Mutating an antibody Fv against the toxin HicA

The starting design is an antibody Fv that sits across a helix and the neighbouring strands of the toxin HicA from Bacillota. All structures and binding effects here come from computation, not experiment.

Target sequence: MSNRPRAYNIREFKEILKKNGYVFVRKGKGDHSIYSNGKTTIAIAKHMNKMIALRLIKENNLKTD

Starting design: VH: EVQLVQSGAEVKKPGESLKISCKGSGYTLTNYIFAWVRQMPGKGLEWMGMIGPLNSFRRYSPSFQGQVTISADKSITTAYLQWSSLKASDTAMYYCARRELVGDDSPLYWGQGTLVTVSS VL: DIVMTQTPLSSPVTLGQPASISCRSSQSVEDDDGDYMLSWLQQRPGQPPRLLIYKASNRFSGVPDRFSGSGAGTDFTLKISRVEAEDVGVYYCMQNLAMQLTFGGGTKVEIK

Backbone model:
């Protein structure tokens, strides 16, 4: 049995990153924002869709609550 | 309100080690950034570096890389600034500052400063 | 690195008159939410810096409303509408876009 995570908009996803110890570092190429926790970096686009957010949450084991 | 309390003034000789502290309200460093700022006598403010949440994210100004160590203790919400071998040119006022990462962007709160005097 | 250039270096002001301090950044201090991560600090003689304004225009708790911040892009201004004796000190602009802080050179406000 699986739980389907809710869709996160970019503002909500940024809060998830911050709760997981990520901070904004700099702008990247193509208006991407670069976040890092000191070990791992995550690049996000300004108009990120929910499928990308879900992938990033899974790939980086981000706590959502 | 948020209050940052720094350790007391220090008088040291060149070559001695030193570790100064900055204790914030609360009991965890999760979701905070601590920064250390130097002010040499009669001069402006200089960023030395910072430590982020989980002690895993540190960054130093190029001028201070290799010169100091910044660390924190999660269990007591304290940040540290440390020299292994002081120089006379390290004589200055040292401030810590803290910012929350989560929620509305919190303003940067400042400690009262720690005066470090290094002289022969 | 973002360089903060602050003018004037010294601002002697008649008591009760306005003061205006300018700060220019070498590049944008806008974060990915559109907020300008530009702060103004006051350092009274012999005291630590204290926050006056954050995000360019937000007055910190307990700061008198005679202090106001404005600006966008790379140009920012701190205004004191009516300078009081307690306002003597050095004022710094500061950016905290990421985790780095950089400071303007400071502006000394004094009563003439």
């Amino acid at each position: 049995m699986s739980n389907r995570p809710r869709a996160y908009n970019i503002r909500e996803f940024k809060e998830i990153l911050k709760k997981n110890g990520y901070v904004f570092v700099r702008k990247g190429k193509g208006d991407h924002s670069i976040y890092s926790n000191g070990k791992t970096t995550i690049a996000i686009a300004k108009h990120m869709n929910k499928m990308i957010a879900l992938r990033l949450i899974k790939e980086n084991n981000l706590k959502t609550d | 309100e948020v209050q940052l309390v720094q350790s007391g003034a220090e008088v040291k000789k060149p070559g001695e080690s030193l570790k100064i502290s900055c204790k914030g309200s609360g009991y965890t460093l999760t979701n905070y950034i601590f920064a250390w700022v130097r002010q040499m006598p009669g001069k402006g403010l200089e960023w030395m570096g910072m430590i982020g949440p989980l002690n895993s994210f540190r960054r130093y100004s190029p001028s201070f890389q290799g010169q100091v160590t910044i660390s924190a203790d999660k269990s007591i919400t304290t940040a540290y600034l440390q020299w292994s071998s002081l120089k006379a040119s390290d004589t200055a006022m040292y401030y810590c500052a803290r910012r929350e990462l989560v929620g509305d962007d919190s303003p940067l709160y400042w400690g009262q400063g720690t005066l470090v005097t290094v002289s022969s | 690195d973002i360089v903060m250039t602050q003018t004037p270096l010294s601002s002697p002001v008649t008591l009760g008159q306005p003061a205006s301090i300018s700060c220019r950044s070498s590049q944008s201090v806008e974060d990915d939410d559109g907020d300008y991560m530009l702060s103004w600090l006051q350092q009274r003689p012999g005291q630590p810096p204290r926050l006056l304004i954050y995000k360019a225009s937000n007055r910190f708790s307990g700061v008198p409303d005679r202090f106001s911040g404005s600006g966008a892009g790379t140009d920012f201004t701190l205004k004191i509408s009516r300078v009081e004796a307690e306002d003597v000190g050095v004022y710094y602009c500061m950016q905290n876009l990421a985790m780095q802080l950089t400071f303007g050179g400071g502006t000394k406000v004094e009563i003439k």

H: and L: mark the binder's heavy and light chains, and unprefixed residues are the target's. Numbering runs sequentially along each chain.

On the helix, L:Asp32 and L:Asp33 form salt bridges with Lys14, the H:Gly103 backbone hydrogen-bonds to Glu15, and H:Val102 rests against Lys18 and Lys19. On the strands, H:Ile33, H:Phe57, H:Leu101 and L:Met99 surround Val23, while L:Leu97 meets Phe24. CDR-H2 also reaches the loop residues Gly21, Asn37 and Gly38. Each candidate is made from the reference, the best design so far, and compared with it.

1. L:D33S leaves predicted affinity about the same. This CDR-L1 position trades its salt bridge with Lys14 for a hydrogen bond, while L:Asp31 picks up a salt bridge to that lysine, which may compensate. The starting design remains the reference.

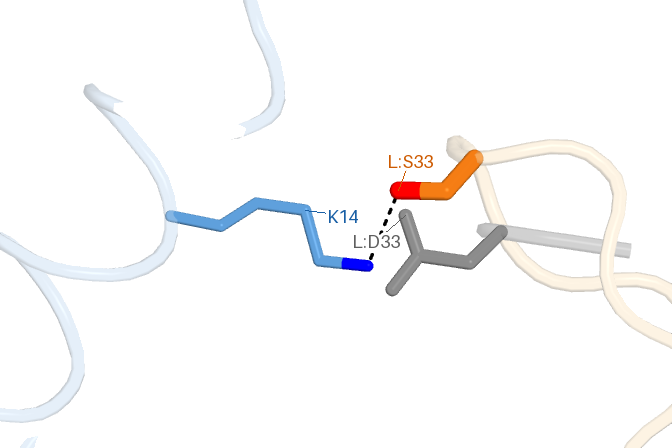
L:D33S beside Lys14, with the old side chain gray, the new one orange and target residues blue. The close-ups each come from a single predicted structure, whose polar contacts are dashed; only those that persist from model to model count as bonds in the text.

2. H:G103A has an essentially neutral predicted effect and is not kept. CDR-H3 loses its backbone hydrogen bond to Glu15 and the pose shifts. H:Leu101 moves from Val23 to Lys18, and H:Phe57 from Gly38 to Gly21, so new packing may offset the losses.

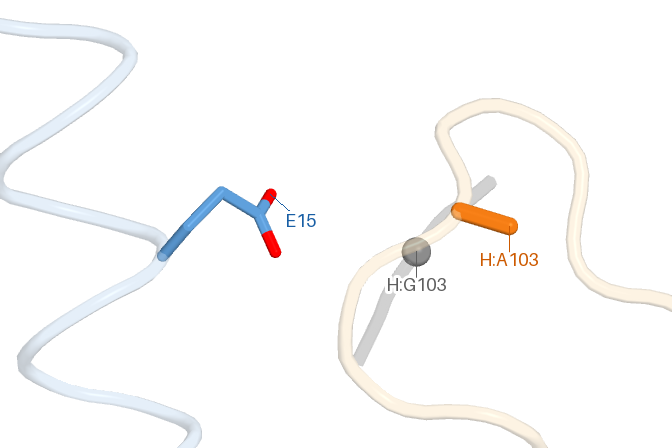
H:G103A shown with Glu15.

3. With H:I33R, H:F57W and H:V102W, the design is about as likely to bind, by the model. The arginine still touches Val23, but H:Trp57 gives up Val23 and H:Trp102 gives up Lys18. In the shifted pose, L:Met99 reaches Ser36, Asn37 and Gly38. The extra bulk seems only to redistribute contacts, and the reference stands.

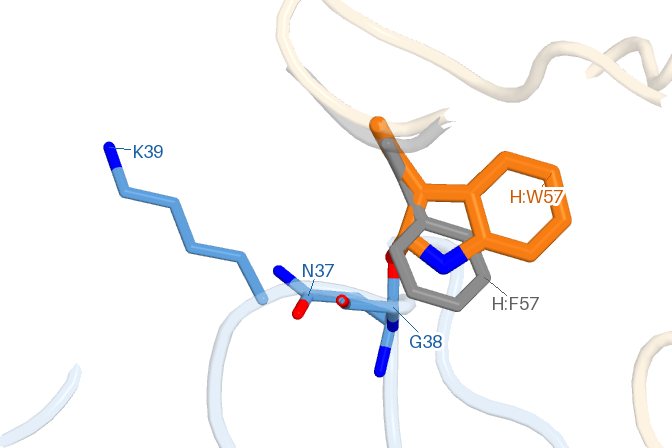
H:F57W near Asn37, Gly38 and Lys39, with the old binder overlaid on the new pose.

4. H:G52L raises predicted affinity. The glycine in CDR-H2 had no lasting contact, whereas leucine lies against Gly21, and H:Asn55 gains hydrogen bonds to the backbones of Gly21 and Asn37. A target glycine leaves its backbone accessible, and leucine plausibly fills the space beside it. The gain comes despite L:Asp32 losing its Lys14 salt bridge, and this becomes the reference.

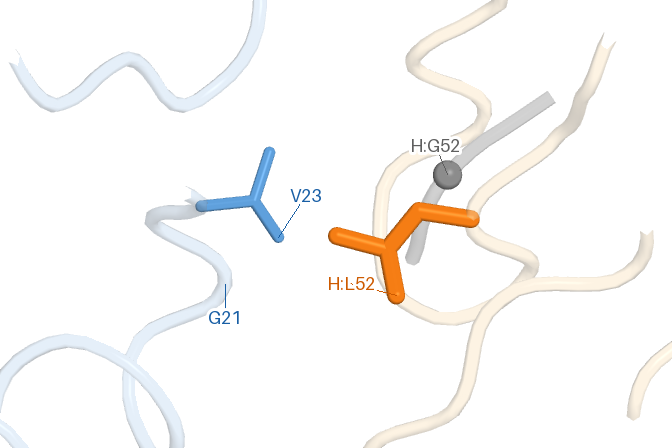
H:G52L shown with Gly21 and Val23.

5. H:L54H is expected to hurt and is dropped. The leucine only grazes Lys19, Asn20 and Gly21. With histidine the binder cannot be placed reliably, so there are no new contacts to explain the decline.

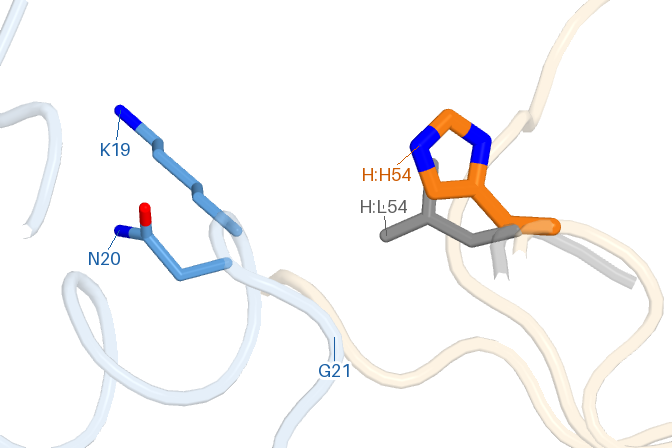
H:L54H near Lys19, Asn20 and Gly21.

6. H:N55Q, H:F57N and H:L101R together have a negative predicted effect. H:Gln55 loses the asparagine's hydrogen bonds to the target backbone. H:Asn57 exchanges broad aromatic packing for hydrogen bonds to Asn37 and Lys39, and H:Arg101 leaves Lys18 and Val23 for Gly21 as the pose moves. Uncovering the hydrophobic Val23 may be costly, but no single mutation can be blamed. None is kept.

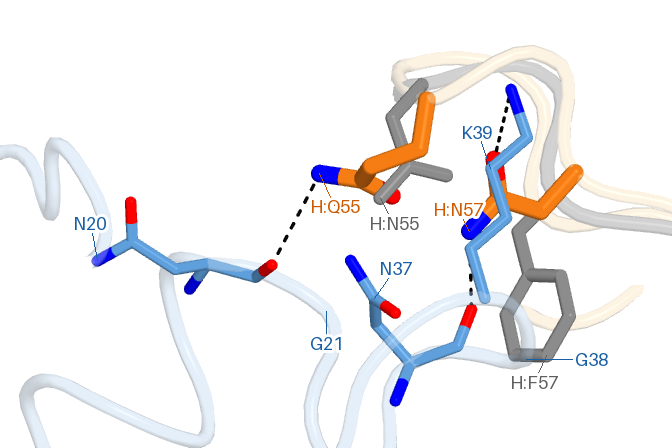
H:F57N and H:N55Q near Gly21, Asn37 and Lys39, with the old binder overlaid on the new pose.

7. Combining H:L52F, H:L54N and L:D35G lowers predicted affinity, so the reference holds. H:Phe52 still meets Gly21, but H:Asn54 and L:Gly35 lose their predecessors' glancing contacts, around Asn20 and at Arg11 respectively. H:Val102 also lets go of Lys19. These small changes point to no clear cause.

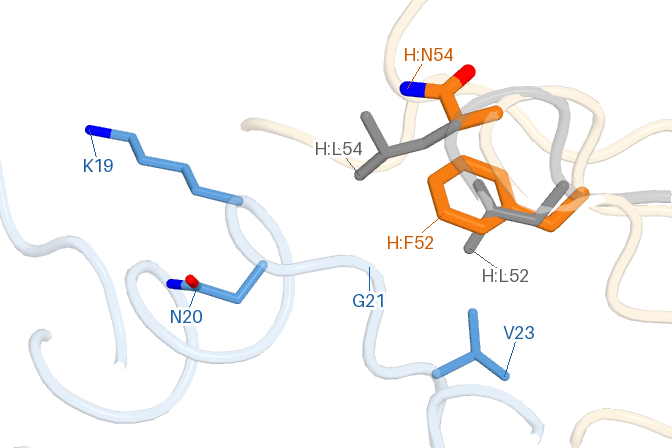
H:L52F and H:L54N with Lys19, Asn20, Gly21 and Val23.

8. L:D33I makes the design more likely to bind, by the model. In the reference, the aspartate forms salt bridges with Arg11 and Lys14, and isoleucine instead packs against both. Arginine and lysine have long hydrocarbon stems, and covering these may be worth more than salt bridges that compete with water. The new reference carries H:G52L and L:D33I.

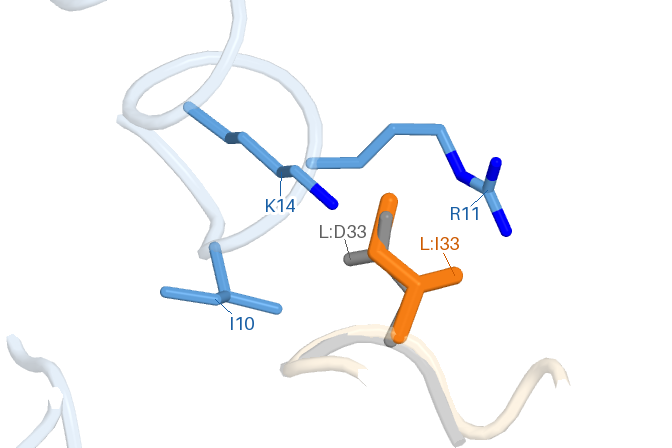
L:D33I beside Ile10, Arg11 and Lys14.

9. The set H:G103Y, L:E30D and L:L97I is expected to hurt and is discarded. The light-chain positions behave much as before, with L:Asp30 brushing Lys27 and L:Ile97 against Phe24. H:Tyr103 loses the glycine's backbone hydrogen bonds to Glu15 and Lys18, making it a plausible but unproven cause.

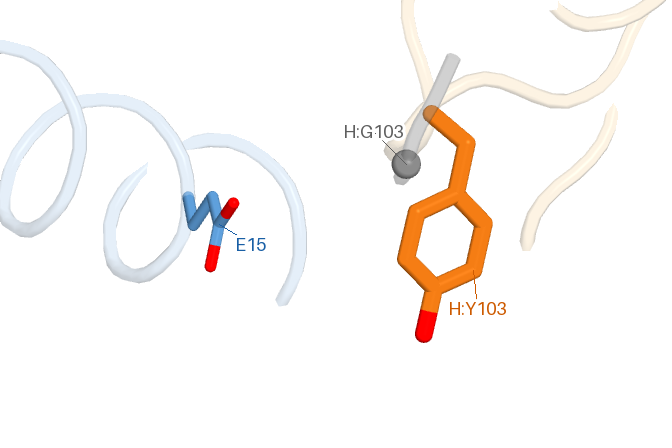
H:G103Y shown with Glu15.

10. With H:R58T, predicted affinity falls. Neither residue makes steady contact with the target, so the interface offers no explanation. An effect on the shape of CDR-H2 is possible. The arginine stays.

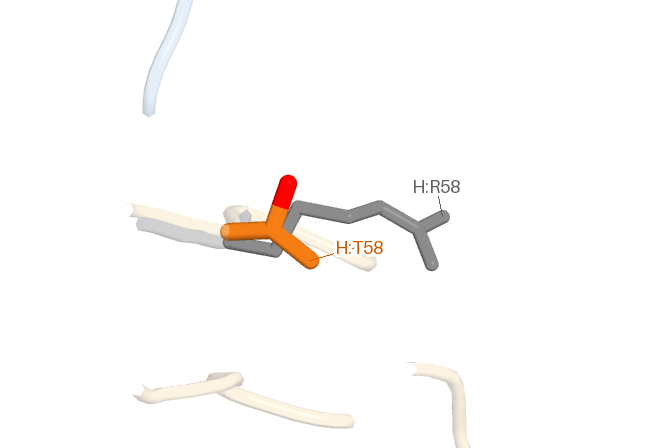
H:R58T, with no target residue close enough to draw.

11. H:F57K has a strongly negative predicted effect and is rejected. Phenylalanine spans Val23, Ser36, Asn37 and Gly38, while the lysine variant yields no dependable pose. A flexible, charged side chain is probably a poor substitute for a flat ring on this uncharged patch.

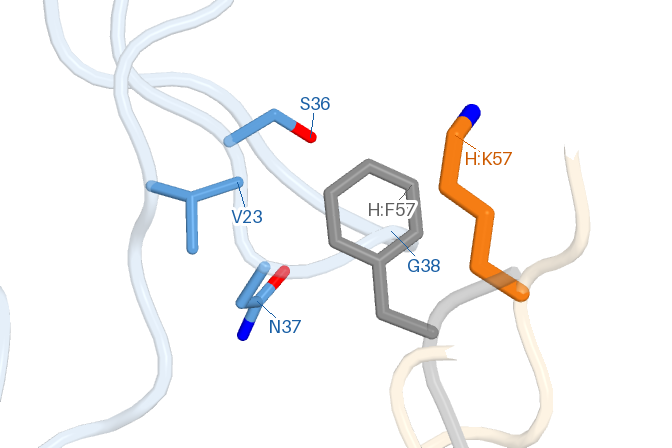
H:F57K with Val23, Ser36, Asn37 and Gly38.

12. L:I33W barely changes predicted affinity. Tryptophan keeps Lys14, extends to Ile10, Leu17, Tyr35 and Met48, and hydrogen-bonds to the Ile10 backbone. Elsewhere, L:Asp35 gains salt bridges and H:Asn55 loses its bond to Gly21. The wider footprint brings no clear advantage, so isoleucine stays.

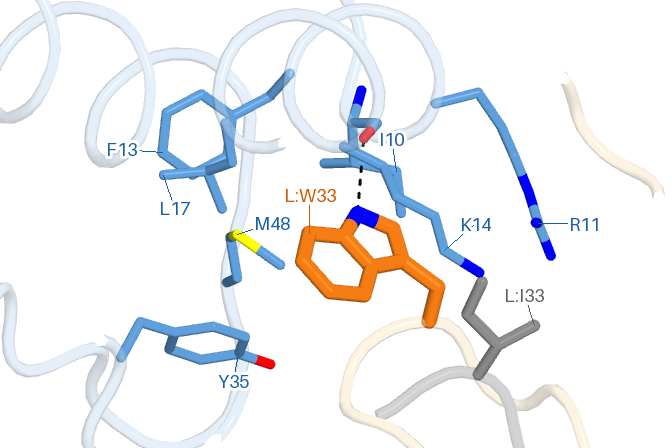
L:I33W among Ile10, Arg11, Lys14, Leu17, Tyr35 and Met48.

13. H:F57L, H:V102S and L:I33D leave the design less likely to bind, by the model. H:Leu57 retains only Asn37 from the ring's contacts, H:Ser102 scarcely reaches the helix, and L:Asp33 returns to a Lys14 salt bridge. The reversal of candidate 8 probably contributes, though all three positions lose packing. The reference is unchanged.

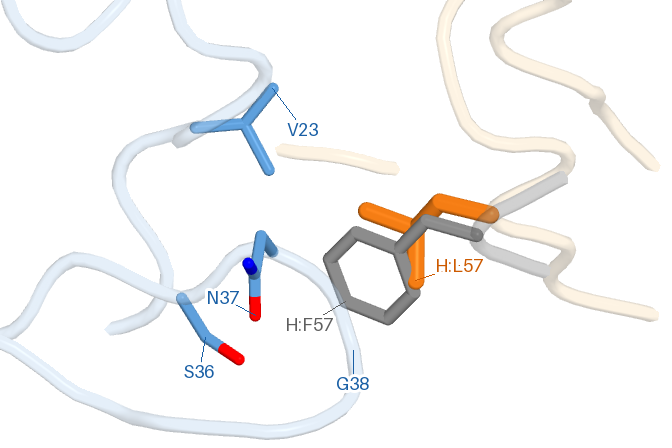
H:F57L with Val23, Ser36, Asn37 and Gly38.

14. With H:L101E, H:G103N and L:L97F, predicted affinity falls sharply. H:Glu101 still touches Lys18 but loses its backbone hydrogen bond there, and H:Asn103 loses those to Glu15 and Lys18. L:Phe97 keeps Phe24 and adds Lys27. A loosened CDR-H3 is a reasonable reading, although the mutations are not separated. None carries forward.

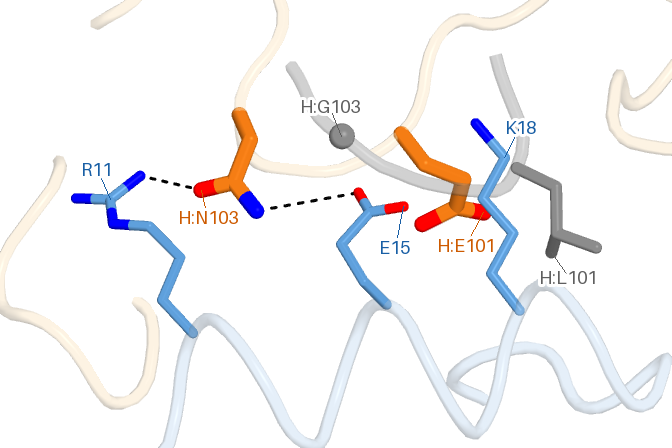
H:L101E and H:G103N near Arg11, Glu15 and Lys18, with the old binder overlaid on the new pose.

15. H:F57N, L:D32S and L:L97Y are expected to hurt badly and are dropped. No trustworthy pose emerges, so only the old contacts are known: H:Phe57 over Val23 and the Asn37 loop, L:Asp32 hydrogen-bonded to Ser33 and Tyr35, and L:Leu97 against Phe24. Disturbing them all at once may remove too much support.

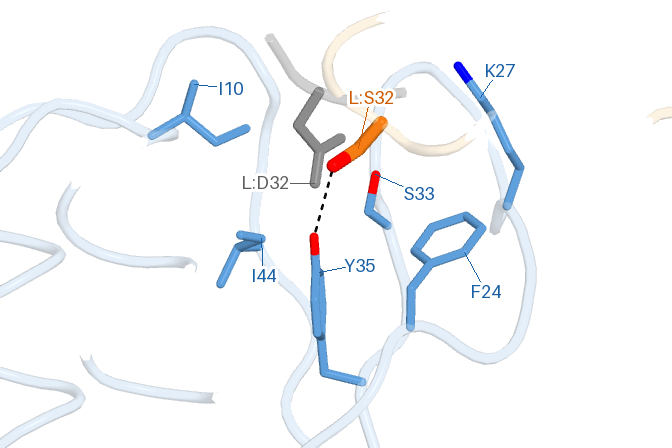
L:D32S with Ile10, Phe24, Ser33 and Tyr35.

16. For H:L29S, H:V102L and L:M99V, the predicted effect is positive. The longer H:Leu102 adds Glu15 to its packing against Lys18 and Lys19. L:Val99 keeps Val23 and gains a backbone-to-backbone hydrogen bond with Phe24, in keeping with valine's preference for extended conformations. The CDR-H1 position has no steady contact before or after. Credit cannot be divided, and all three enter the reference.

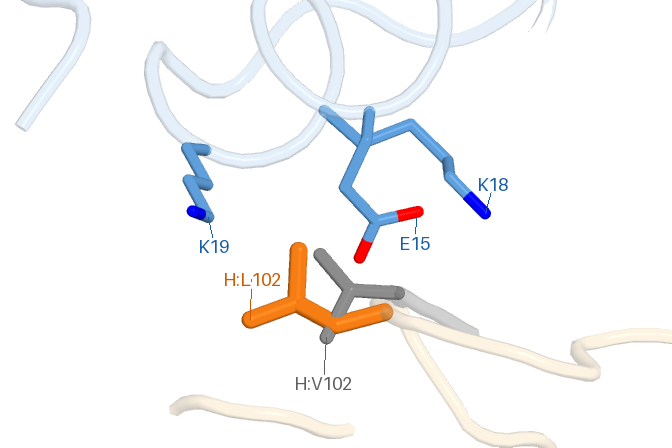
H:V102L beside Glu15, Lys18 and Lys19.

The best design overall is candidate 16, carrying H:L29S, H:G52L, H:V102L, L:D33I and L:M99V. By the model, it is far more likely to bind than the starting design.

Final design: VH: EVQLVQSGAEVKKPGESLKISCKGSGYTSTNYIFAWVRQMPGKGLEWMGMILPLNSFRRYSPSFQGQVTISADKSITTAYLQWSSLKASDTAMYYCARRELLGDDSPLYWGQGTLVTVSS VL: DIVMTQTPLSSPVTLGQPASISCRSSQSVEDDIGDYMLSWLQQRPGQPPRLLIYKASNRFSGVPDRFSGSGAGTDFTLKISRVEAEDVGVYYCMQNLAVQLTFGGGTKVEIK

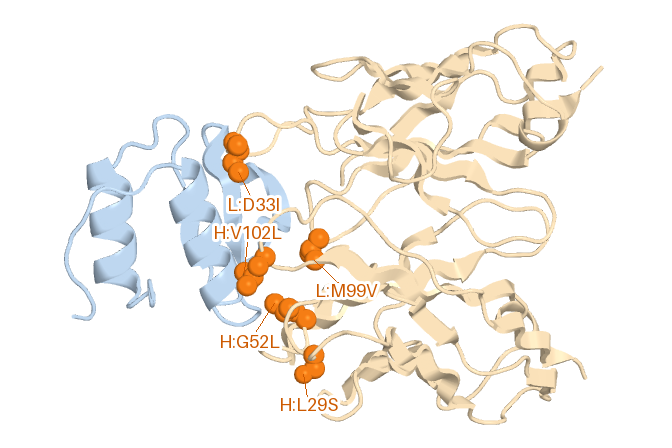
The final complex, with the target pale blue, the binder pale orange and side chains that differ from the start as orange spheres.

On HicA's strands and loops, the predictions favor hydrophobic cover backed by hydrogen bonds. That means an aromatic ring at H:57 over Val23 and the Asn37 loop, leucine at H:52 against Gly21, and H:Asn55 bonding to the target backbone. Aliphatic side chains at L:97 and L:99 meet Phe24 and Val23, while L:Asp32 bonds to Ser33 and Tyr35.

Along the charged helix, they also favor nonpolar packing: isoleucine at L:33, where tryptophan does about as well, and, with support only from combined mutations, leucines at H:101 and H:102. Glycine at H:103 preserves backbone hydrogen bonds that every replacement loses, though alanine is tolerated. L:Asp31 and H:Asp105 supply the salt bridges, to Lys14 and Lys18.

The predictions argue against lysine at H:57, histidine at H:54 and threonine at H:58. Less certainly, they disfavor other nonaromatic residues at H:57, charges at H:101 and larger side chains at H:103.